# A Minibinder for the Basic Face of Diphosphoinositol Polyphosphate Phosphohydrolase 1

## The chemical problem

The target is diphosphoinositol polyphosphate phosphohydrolase 1, an enzyme that cleaves highly phosphorylated inositol compounds. The site considered here is rich in arginine and lysine, carried mostly on loops, with a few acidic residues scattered among them. A binder must therefore supply negative charge without crowding the acidic spots, and must still fit closely against an uneven surface. Structures and outcomes alike come from a prediction model, not from the laboratory.

Target sequence: MMKLKSNQTRTYDGDGYKKRAACLCFRSESEEEVLLVSSSRHPDRWIVPGGGMEPEEEPSVAAVREVCEEAGVKGTLGRLVGIFENQERKHRTYVYVLIVTEVLEDWEDSVNIGRKREWFKIEDAIKVLQYHKPVQASYFETLRQGYSANNGTPVVATTYSVSAQSSMSGIR

Starting binder sequence: MSRPLTSEEEEAMKEYAKELVKDYSREEAIERLEEALEEIPNLHEQLEYELIDDLIELYDKAKAQ

Predicted starting complex, target first:
């Protein structure tokens, strides 16, 4: 039986996974640099901007809202990279490409919780995400393998998950 | 309107994470930590999300002892 939720803005799939959305916020259409935001609890750690989908909110709308709130950017929404599961935390995240066209100052999370942002080359983003956020590091797998944009992205969104039976090194 | 945890709430959650080692597996402990935070209204989502990671680390350290 699903438990009563005390936070009315959180949404869940039928299997109890929290619904989230995020963007890979690229500096340009070349997709060579991505924007990460700082952890407020550990300012030396980085994360991909994203968060919970609200009731009746489309995933693409949630992704754009979250990156505006957390990273202070707007842009052109691109392809769905995939649907990624964190089985340990029971989160399911829709991840989109966003090509940044506006960088806002004094954005919501900067003002409210001191969140910072920084551009990373893709290889460096993977490295800084790998230890604490391995599922988020996996958002970049096709980019890291040298996937050419001219090859076209597969038409079907792919669900990625980290199994609880896997090595613990990959669960974060 | 969202808010961070108070110092008292944060300390209570940290102690709870360590206590869970006695009776619960890692997966069960994570579920109970998330349940406890869900009962606290109006928390800032990313602060909650990041705190869970810290609480899991405390569980892991206590389990290894």
């Amino acid at each position: 039986m699903m438990k009563l939720k005390s936070n009315q803005t959180r949404t869940y799939d039928g299997d109890g996974y929290k619904k989230r959305a995020a963007c890979l916020c690229f500096r340009s259409e070349s997709e060579e640099e991505v924007l990460l935001v700082s952890s407020s609890r550990h300012p030396d750690r980085w994360i991909v901007p994203g968060g919970g989908m609200e009731p009746e909110e489309e995933p693409s709308v949630a992704a754009v809202r979250e990156v505006c709130e957390e990273a202070g950017v707007k842009g052109t929404l691109g392809r769905l990279v995939g649907i990624f599961e964190n089985q340990e935390r029971k989160h399911r995240t829709y991840v989109y490409v966003l090509i940044v066209t506006e960088v806002l100052e004094d954005w919501e999370d900067s003002v409210n919780i001191g969140r910072k942002r920084e551009w990373f080359k893709i290889e460096d983003a993977i490295k800084v995400l790998q230890y604490h956020k391995p599922v988020q590091a996996s958002y970049f797998e096709t980019l890291r393998q040298g996937y050419s944009a001219n090859n076209g992205t597969p038409v079907v969104a792919t669900t990625y998950s980290v199994s609880a039976q896997s090595s613990m090194s990959g669960i974060r | 309107m969202s808010r961070p945890l108070t110092s008292e709430e944060e300390e209570a959650m940290k102690e709870y994470a360590k206590e869970l080692v006695k009776d619960y597996s890692r997966e069960e402990a994570i579920e109970r930590l998330e349940e406890a935070l869900e009962e606290i209204p109006n928390l800032h989502e990313q602060l909650e999300y990041e705190l869970i990671d810290d609480l899991i680390e405390l569980y892991d350290k206590a389990k290894a002892q």

The 65-residue starting binder is helical and strongly acidic. In its model, binder residues E10 and D54 pair with the target's R41, E48 with R10, and E34 and D53 with R89. Helix 3, from about residue 45 onward, supplies most of the contacts.

## E39→A + E48→R + D53→Q

The first mutant changes one residue in helix 2 and two in helix 3. In the parent, E39 has no steady target contact, E48 forms a salt bridge with the target's R10, and D53 forms salt bridges with its R89 and K133. The triple substitution is predicted to impair binding severely, and the parent is kept. The model no longer places the binder with confidence, so no new contacts can be read. A likely factor is charge: R48 would bring a positive group towards R10, while Q53 gives up a negative one. The two effects cannot be separated.

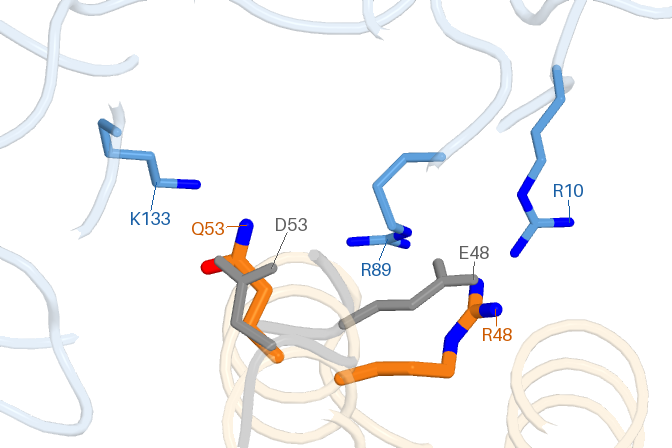
Close-up of E48→R and D53→Q with target residues R10, R89 and K133; the old side chains are gray, the new ones orange and the target's residues blue. The close-ups each come from a single predicted structure, whose polar contacts are dashed; some don't hold up in repeat predictions, and the text doesn't count them.

## E45→P + Q46→S + Y49→D

These three substitutions sit at the start of helix 3. E45 forms a salt bridge with the target's K18, lies against G51 and hydrogen-bonds to the backbone of G52, but also sits near the like-charged E66. Q46 hydrogen-bonds to E70 and to the backbone of G50, and packs against E70 and R115. Y49 lies over R89 and H91, while its backbone hydrogen-bonds to R89.

The mutant is predicted to improve binding and becomes the new parent. The pose shifts. P45 only grazes the target's K5, S46 hydrogen-bonds to R115, and D49 forms salt bridges with K18 and R89 while keeping the backbone hydrogen bond. An acid between two basic residues plausibly helps, though the three changes are not tested apart.

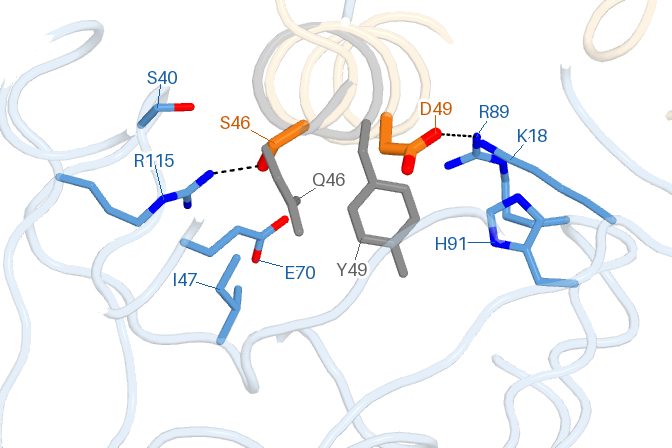
Close-up of Q46→S and Y49→D with target residues K18, S40, I47, E70, R89, H91 and R115.

## I52→W

I52, in helix 3, packs against the target's R89. This single substitution exchanges a branched aliphatic side chain for a large aromatic one. It is predicted to impair binding, so the parent stands. W52 still covers R89 and also reaches E88, so the contact list alone does not explain the loss. The indole may simply be too bulky here.

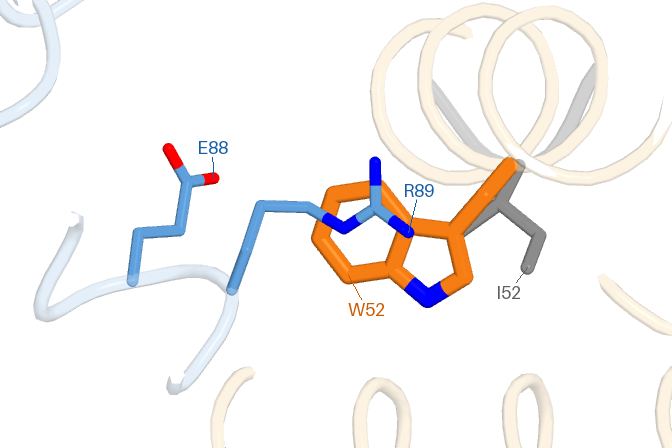
Close-up of I52→W with target residues E88 and R89.

## L43→D + D49→A

L43 lies in the loop before helix 3 and has no steady target contact. D49 forms salt bridges with the target's K18 and R89, and its backbone hydrogen-bonds to R89. The double mutant is predicted to impair binding, and the parent remains.

D43 now rests against the target's S6, while A49 retains only the backbone hydrogen bond. The pose also shifts: binder residue E38 no longer packs against R10, and E50 loses a salt bridge with R115. Losing the charge at position 49 is a reasonable suspect, but L43→D may contribute.

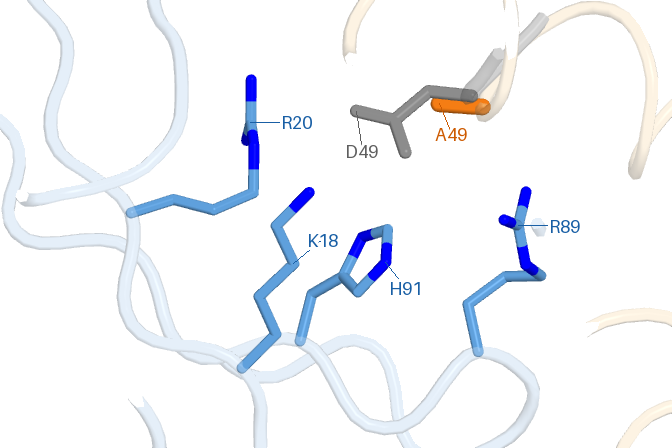
Close-up of D49→A with target residues K18, R20, R89 and H91.

## E10→M + I30→K + D54→N

This mutant touches all three helices. E10 forms a salt bridge with the target's R41, and I30 packs against E88. D54 also pairs with R41, and it packs against and hydrogen-bonds to H42. Together the substitutions are predicted to impair binding severely, leaving the parent in place. No trustworthy pose results. Both acids that pair with R41 are neutralized at once, which probably matters, although the share of each substitution is unknown.

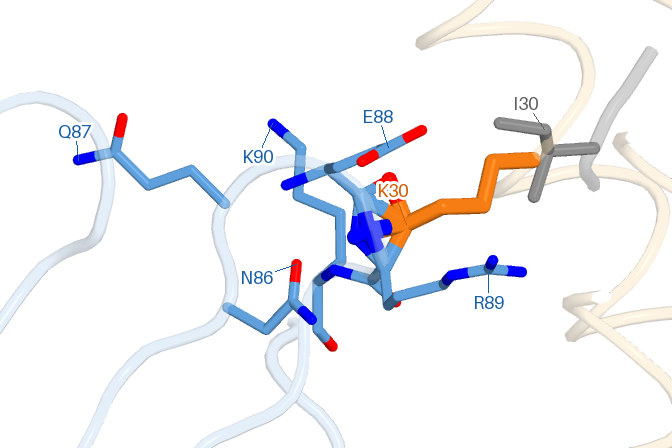
Close-up of I30→K with target residues N86, Q87, E88, R89 and K90.

## E50→N

E50 is among the busiest residues of helix 3. It hydrogen-bonds to the target's S39 and S40 and to the backbone of S40 and R41, packs against S39 and R41, and forms a salt bridge with R115. The substitution is predicted to impair binding, and the parent is retained. N50 keeps a hydrogen bond to S40 and packing against R41, but the other contacts go. Because this change is made alone, the loss belongs to it; the shorter side chain is a likely cause.

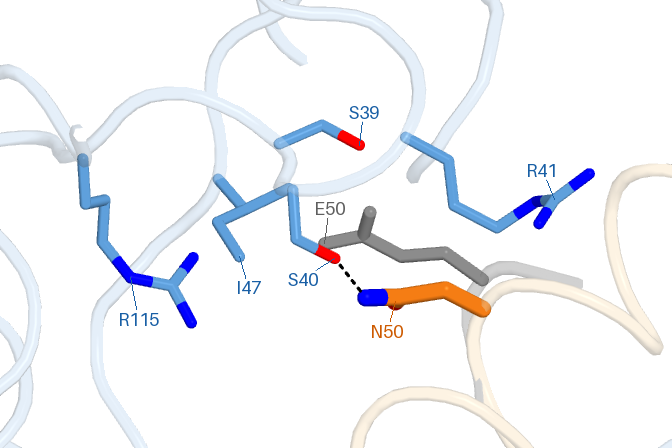
Close-up of E50→N with target residues S39, S40, R41, I47 and R115.

## R3→F + H44→N + S46→D

R3 has no steady target contact. H44, in the loop before helix 3, hydrogen-bonds to the target's D109 and packs against I113, while S46 hydrogen-bonds to R115. The mutant is predicted to leave binding essentially unchanged, and the parent is not replaced.

F3 still finds no partner, and N44 only brushes S6. D46 hydrogen-bonds to the backbone of G52 but lies near the acidic E66 and E70. As the pose shifts, P45 gains packing on R10 and D49 on H91, whereas E27 loses its salt bridge with K90 and E38 its contacts with R10. Gains and losses may roughly cancel.

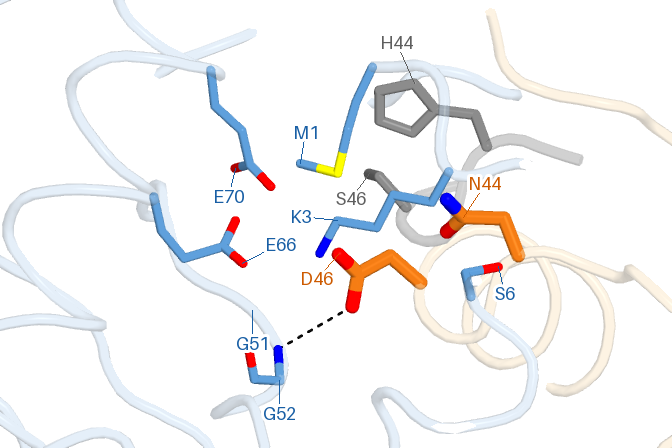
Close-up of H44→N and S46→D with target residues M1, K3, S6, G51, G52, E66 and E70.

## L47→V

L47, in helix 3, packs against the target's S40. The substitution trims the side chain while keeping it aliphatic. It is predicted to improve binding, and the mutant becomes the parent. V47 touches S40 and R41 only lightly, and the shifted pose lacks the salt bridge between binder E50 and target R115. The listed contacts therefore do not explain the gain; a smaller side chain may fit better.

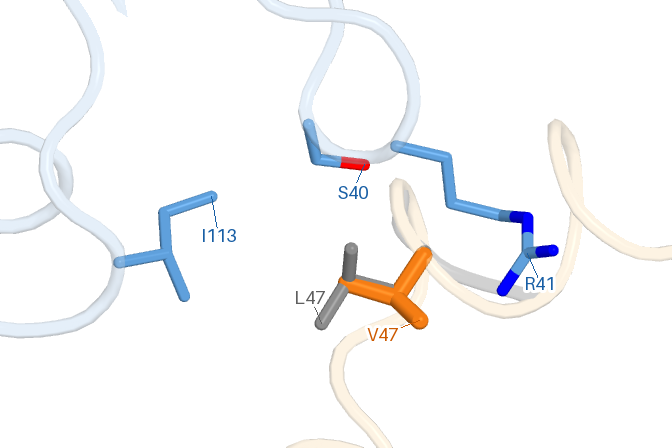
Close-up of L47→V with target residues S40, R41 and I113.

## D49→W + E50→A

In the current parent, D49 meets the target's R89 through both a salt bridge and a backbone hydrogen bond. E50 hydrogen-bonds to S39, S40 and the backbone of S40 and R41, and packs against all three residues. The double mutant is predicted to impair binding severely, and the parent is unchanged. The binder is no longer placed with confidence. Two neighboring acids disappear from a basic surface, a plausible reason that does not apportion blame.

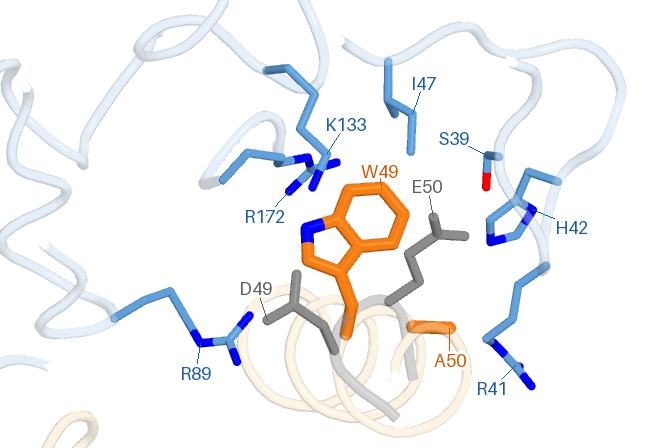
Close-up of D49→W and E50→A, with the variant laid onto the earlier design's pose, and target residues S39, R41, H42, I47, R89, K133 and R172.

## E48→D + I56→Y

E48 forms a salt bridge with the target's R10, and I56, further along helix 3, lightly touches E88 and R89. One substitution shortens an acid; the other introduces a larger aromatic. The pair is predicted to impair binding severely, so the parent stays. With no reliable pose, the cause remains open: D48 may reach R10 less well, or Y56 may be too large.

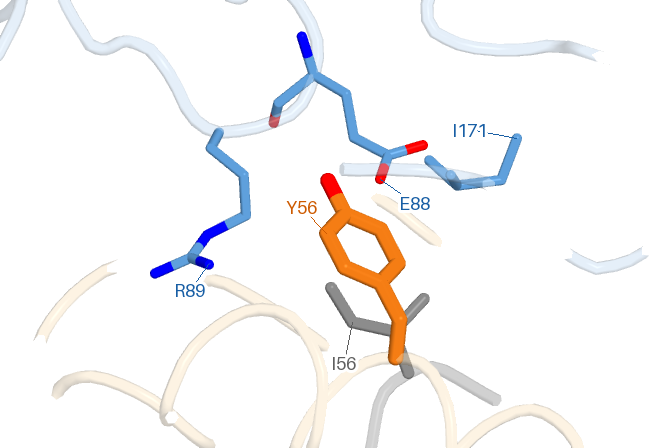
Close-up of I56→Y, with the variant laid onto the earlier design's pose, and target residues E88, R89 and I171.

## E10→K + E50→D + E57→S

E10 pairs with the target's R41, E50 holds its network around S39, S40 and R41, and E57 has no steady target contact. The triple mutant is predicted to impair binding severely, and the parent is kept. The model gives no dependable interface. K10 would place a positive charge near R41, a likely source of repulsion, but the other two changes may also contribute.

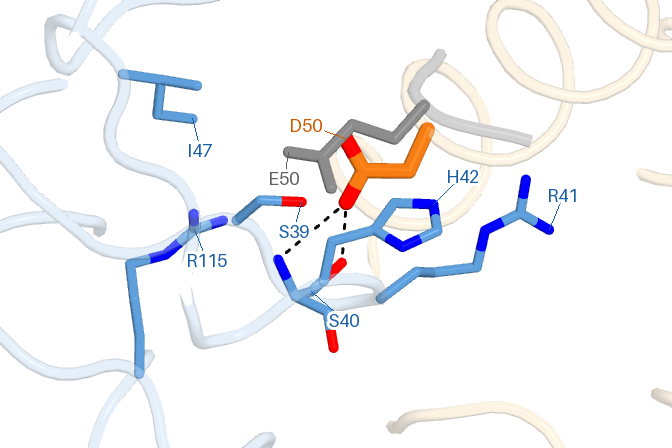
Close-up of E50→D with target residues S39, S40, R41, H42, I47 and R115.

## E38→I + D54→Y

E38, in helix 2, packs against and forms a salt bridge with the target's R10, and its backbone hydrogen-bonds to N7. D54 forms a salt bridge with R41 and both packs against and hydrogen-bonds to H42. The double mutant is predicted to impair binding severely; the parent continues. Again, no pose is secure enough to interpret. Loss of the negative charge facing R41 is one plausible reason, though the pair does not isolate it.

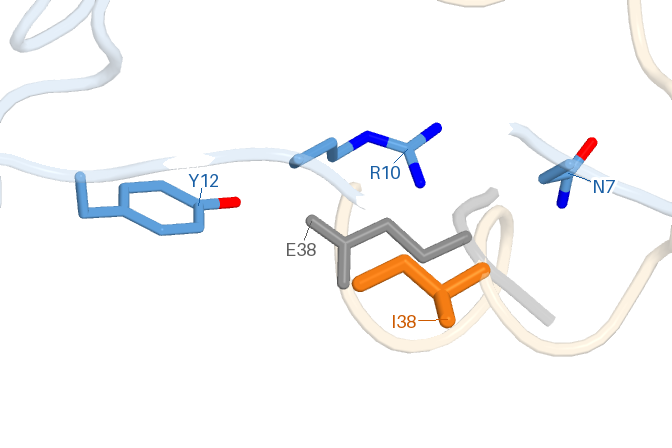
Close-up of E38→I, with the variant laid onto the earlier design's pose, and target residues N7, R10 and Y12.

## E38→A + L51→M

E38 has the same contacts with the target's R10 and N7 as before, and L51, in helix 3, packs against R41. The mutant is predicted to improve binding and becomes the new parent. A38 merely skims R10, M51 still packs against R41, and E50 loses its hydrogen bond to the backbone of R41. Nothing in these contacts accounts for the gain. E48 also pairs with R10, however, so the charge at position 38 may be dispensable.

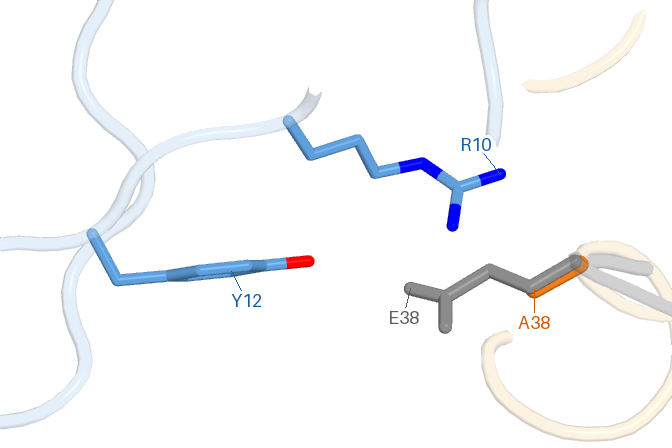
Close-up of E38→A with target residues R10 and Y12.

## E34→N + N42→V + D54→N

E34, in helix 2, forms a salt bridge with the target's R89; N42, in the following loop, has no steady contact; D54 pairs with R41 and engages H42. The triple mutant is predicted to impair binding severely, and the parent holds.

N34 barely meets R89, V42 lightly touches R10, and N54 keeps its hydrogen bond to H42 and packs against R41 without a salt bridge. In the shifted pose, D49 gains a salt bridge with K18, but H44 loses its packing on I113 and S46 its hydrogen bonds to S40. Removing two acids that face arginines is the likeliest common thread.

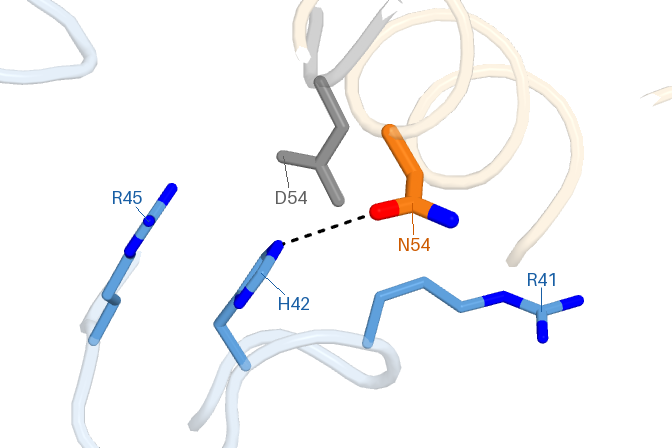
Close-up of D54→N with target residues R41, H42 and R45.

## I30→V + E50→Q

I30 packs against the target's E88; E50 hydrogen-bonds to S39 and packs against S39 and R41. The double mutant is predicted to make little difference to binding, so the parent is not replaced. V30 loses contact with the target, while Q50 keeps the hydrogen bond to S39 and packs against R41 and H42. V47 also gains packing on R41. Glutamine's similar length and polarity may let it stand in for glutamate.

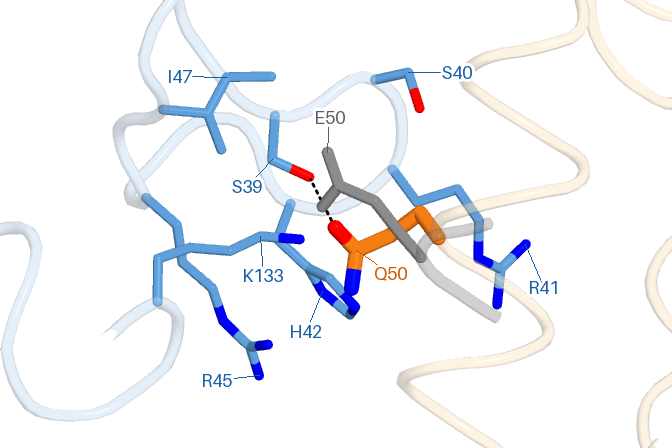
Close-up of E50→Q with target residues S39, S40, R41, H42, R45, I47 and K133.

## I52→V + K61→E

I52 packs against the target's R89, and K61, near the end of helix 3, has no steady target contact. The mutant is predicted to improve binding and becomes the parent. V52 still packs against R89, and E61 still touches nothing, so the contacts leave the gain unexplained. A compact side chain at position 52 may help, but the pairing leaves K61→E as an alternative source.

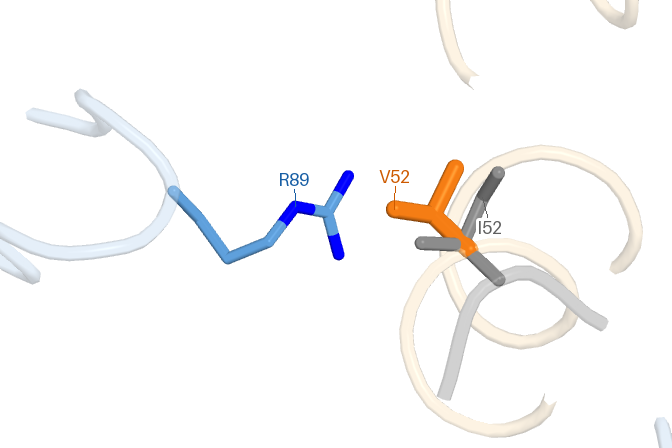
Close-up of I52→V with target residue R89.

## The resulting binder

This last mutant is the best design overall, and is predicted to bind far better than the starting binder.

Final binder sequence: MSRPLTSEEEEAMKEYAKELVKDYSREEAIERLEEALAEIPNLHPSVEDEMVDDLIELYDEAKAQ

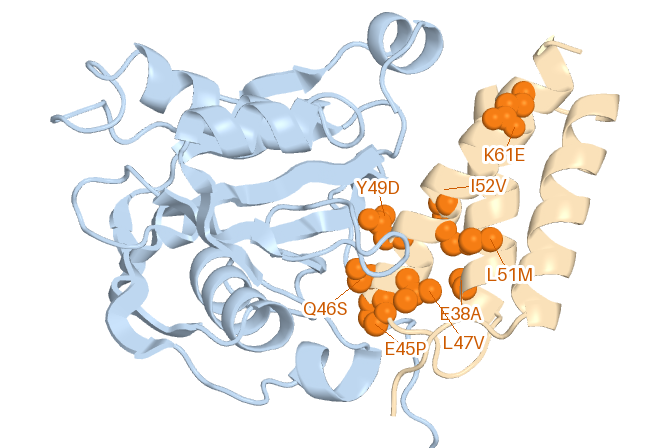
The whole final complex, with the target pale blue, the binder pale orange and the side chains that differ from the start shown as orange spheres.

## What this target wants from a binder

The predictions favor acids facing the target's basic residues. In the final model, binder E10 and D54 meet R41, E48 meets R10, E34 and D49 meet R89, and D53 meets R89 and K133. Every mutant that alters E10, E34, E48, D53 or D54 is predicted to do worse, but always in combination, so the individual costs remain uncertain. Position 49 follows the same pattern: aspartate arrives in an improved mutant, and both replacements of it accompany losses.

Position 50 favors a long, polar side chain. Asparagine alone impairs predicted binding, and alanine and aspartate appear in poor combinations, whereas glutamine is tolerated alongside I30→V. Full negative charge may matter less here than reach.

Where helix 3 lies close to the target, compact aliphatic residues look best. Valine at position 47 helps on its own. At position 52 tryptophan hurts on its own, while valine appears in an improved pair. Methionine at position 51 is compatible with improvement.

Not every acid is essential: E38→A belongs to an improved mutant, although E38→I occurs in a poor one. The main things to avoid are positive charge facing R10 or R41, loss of the acids around R41 and R89, and bulky aromatics at position 52. An added acid near E66 and E70, as in S46→D, brings no predicted benefit in the one combination that includes it.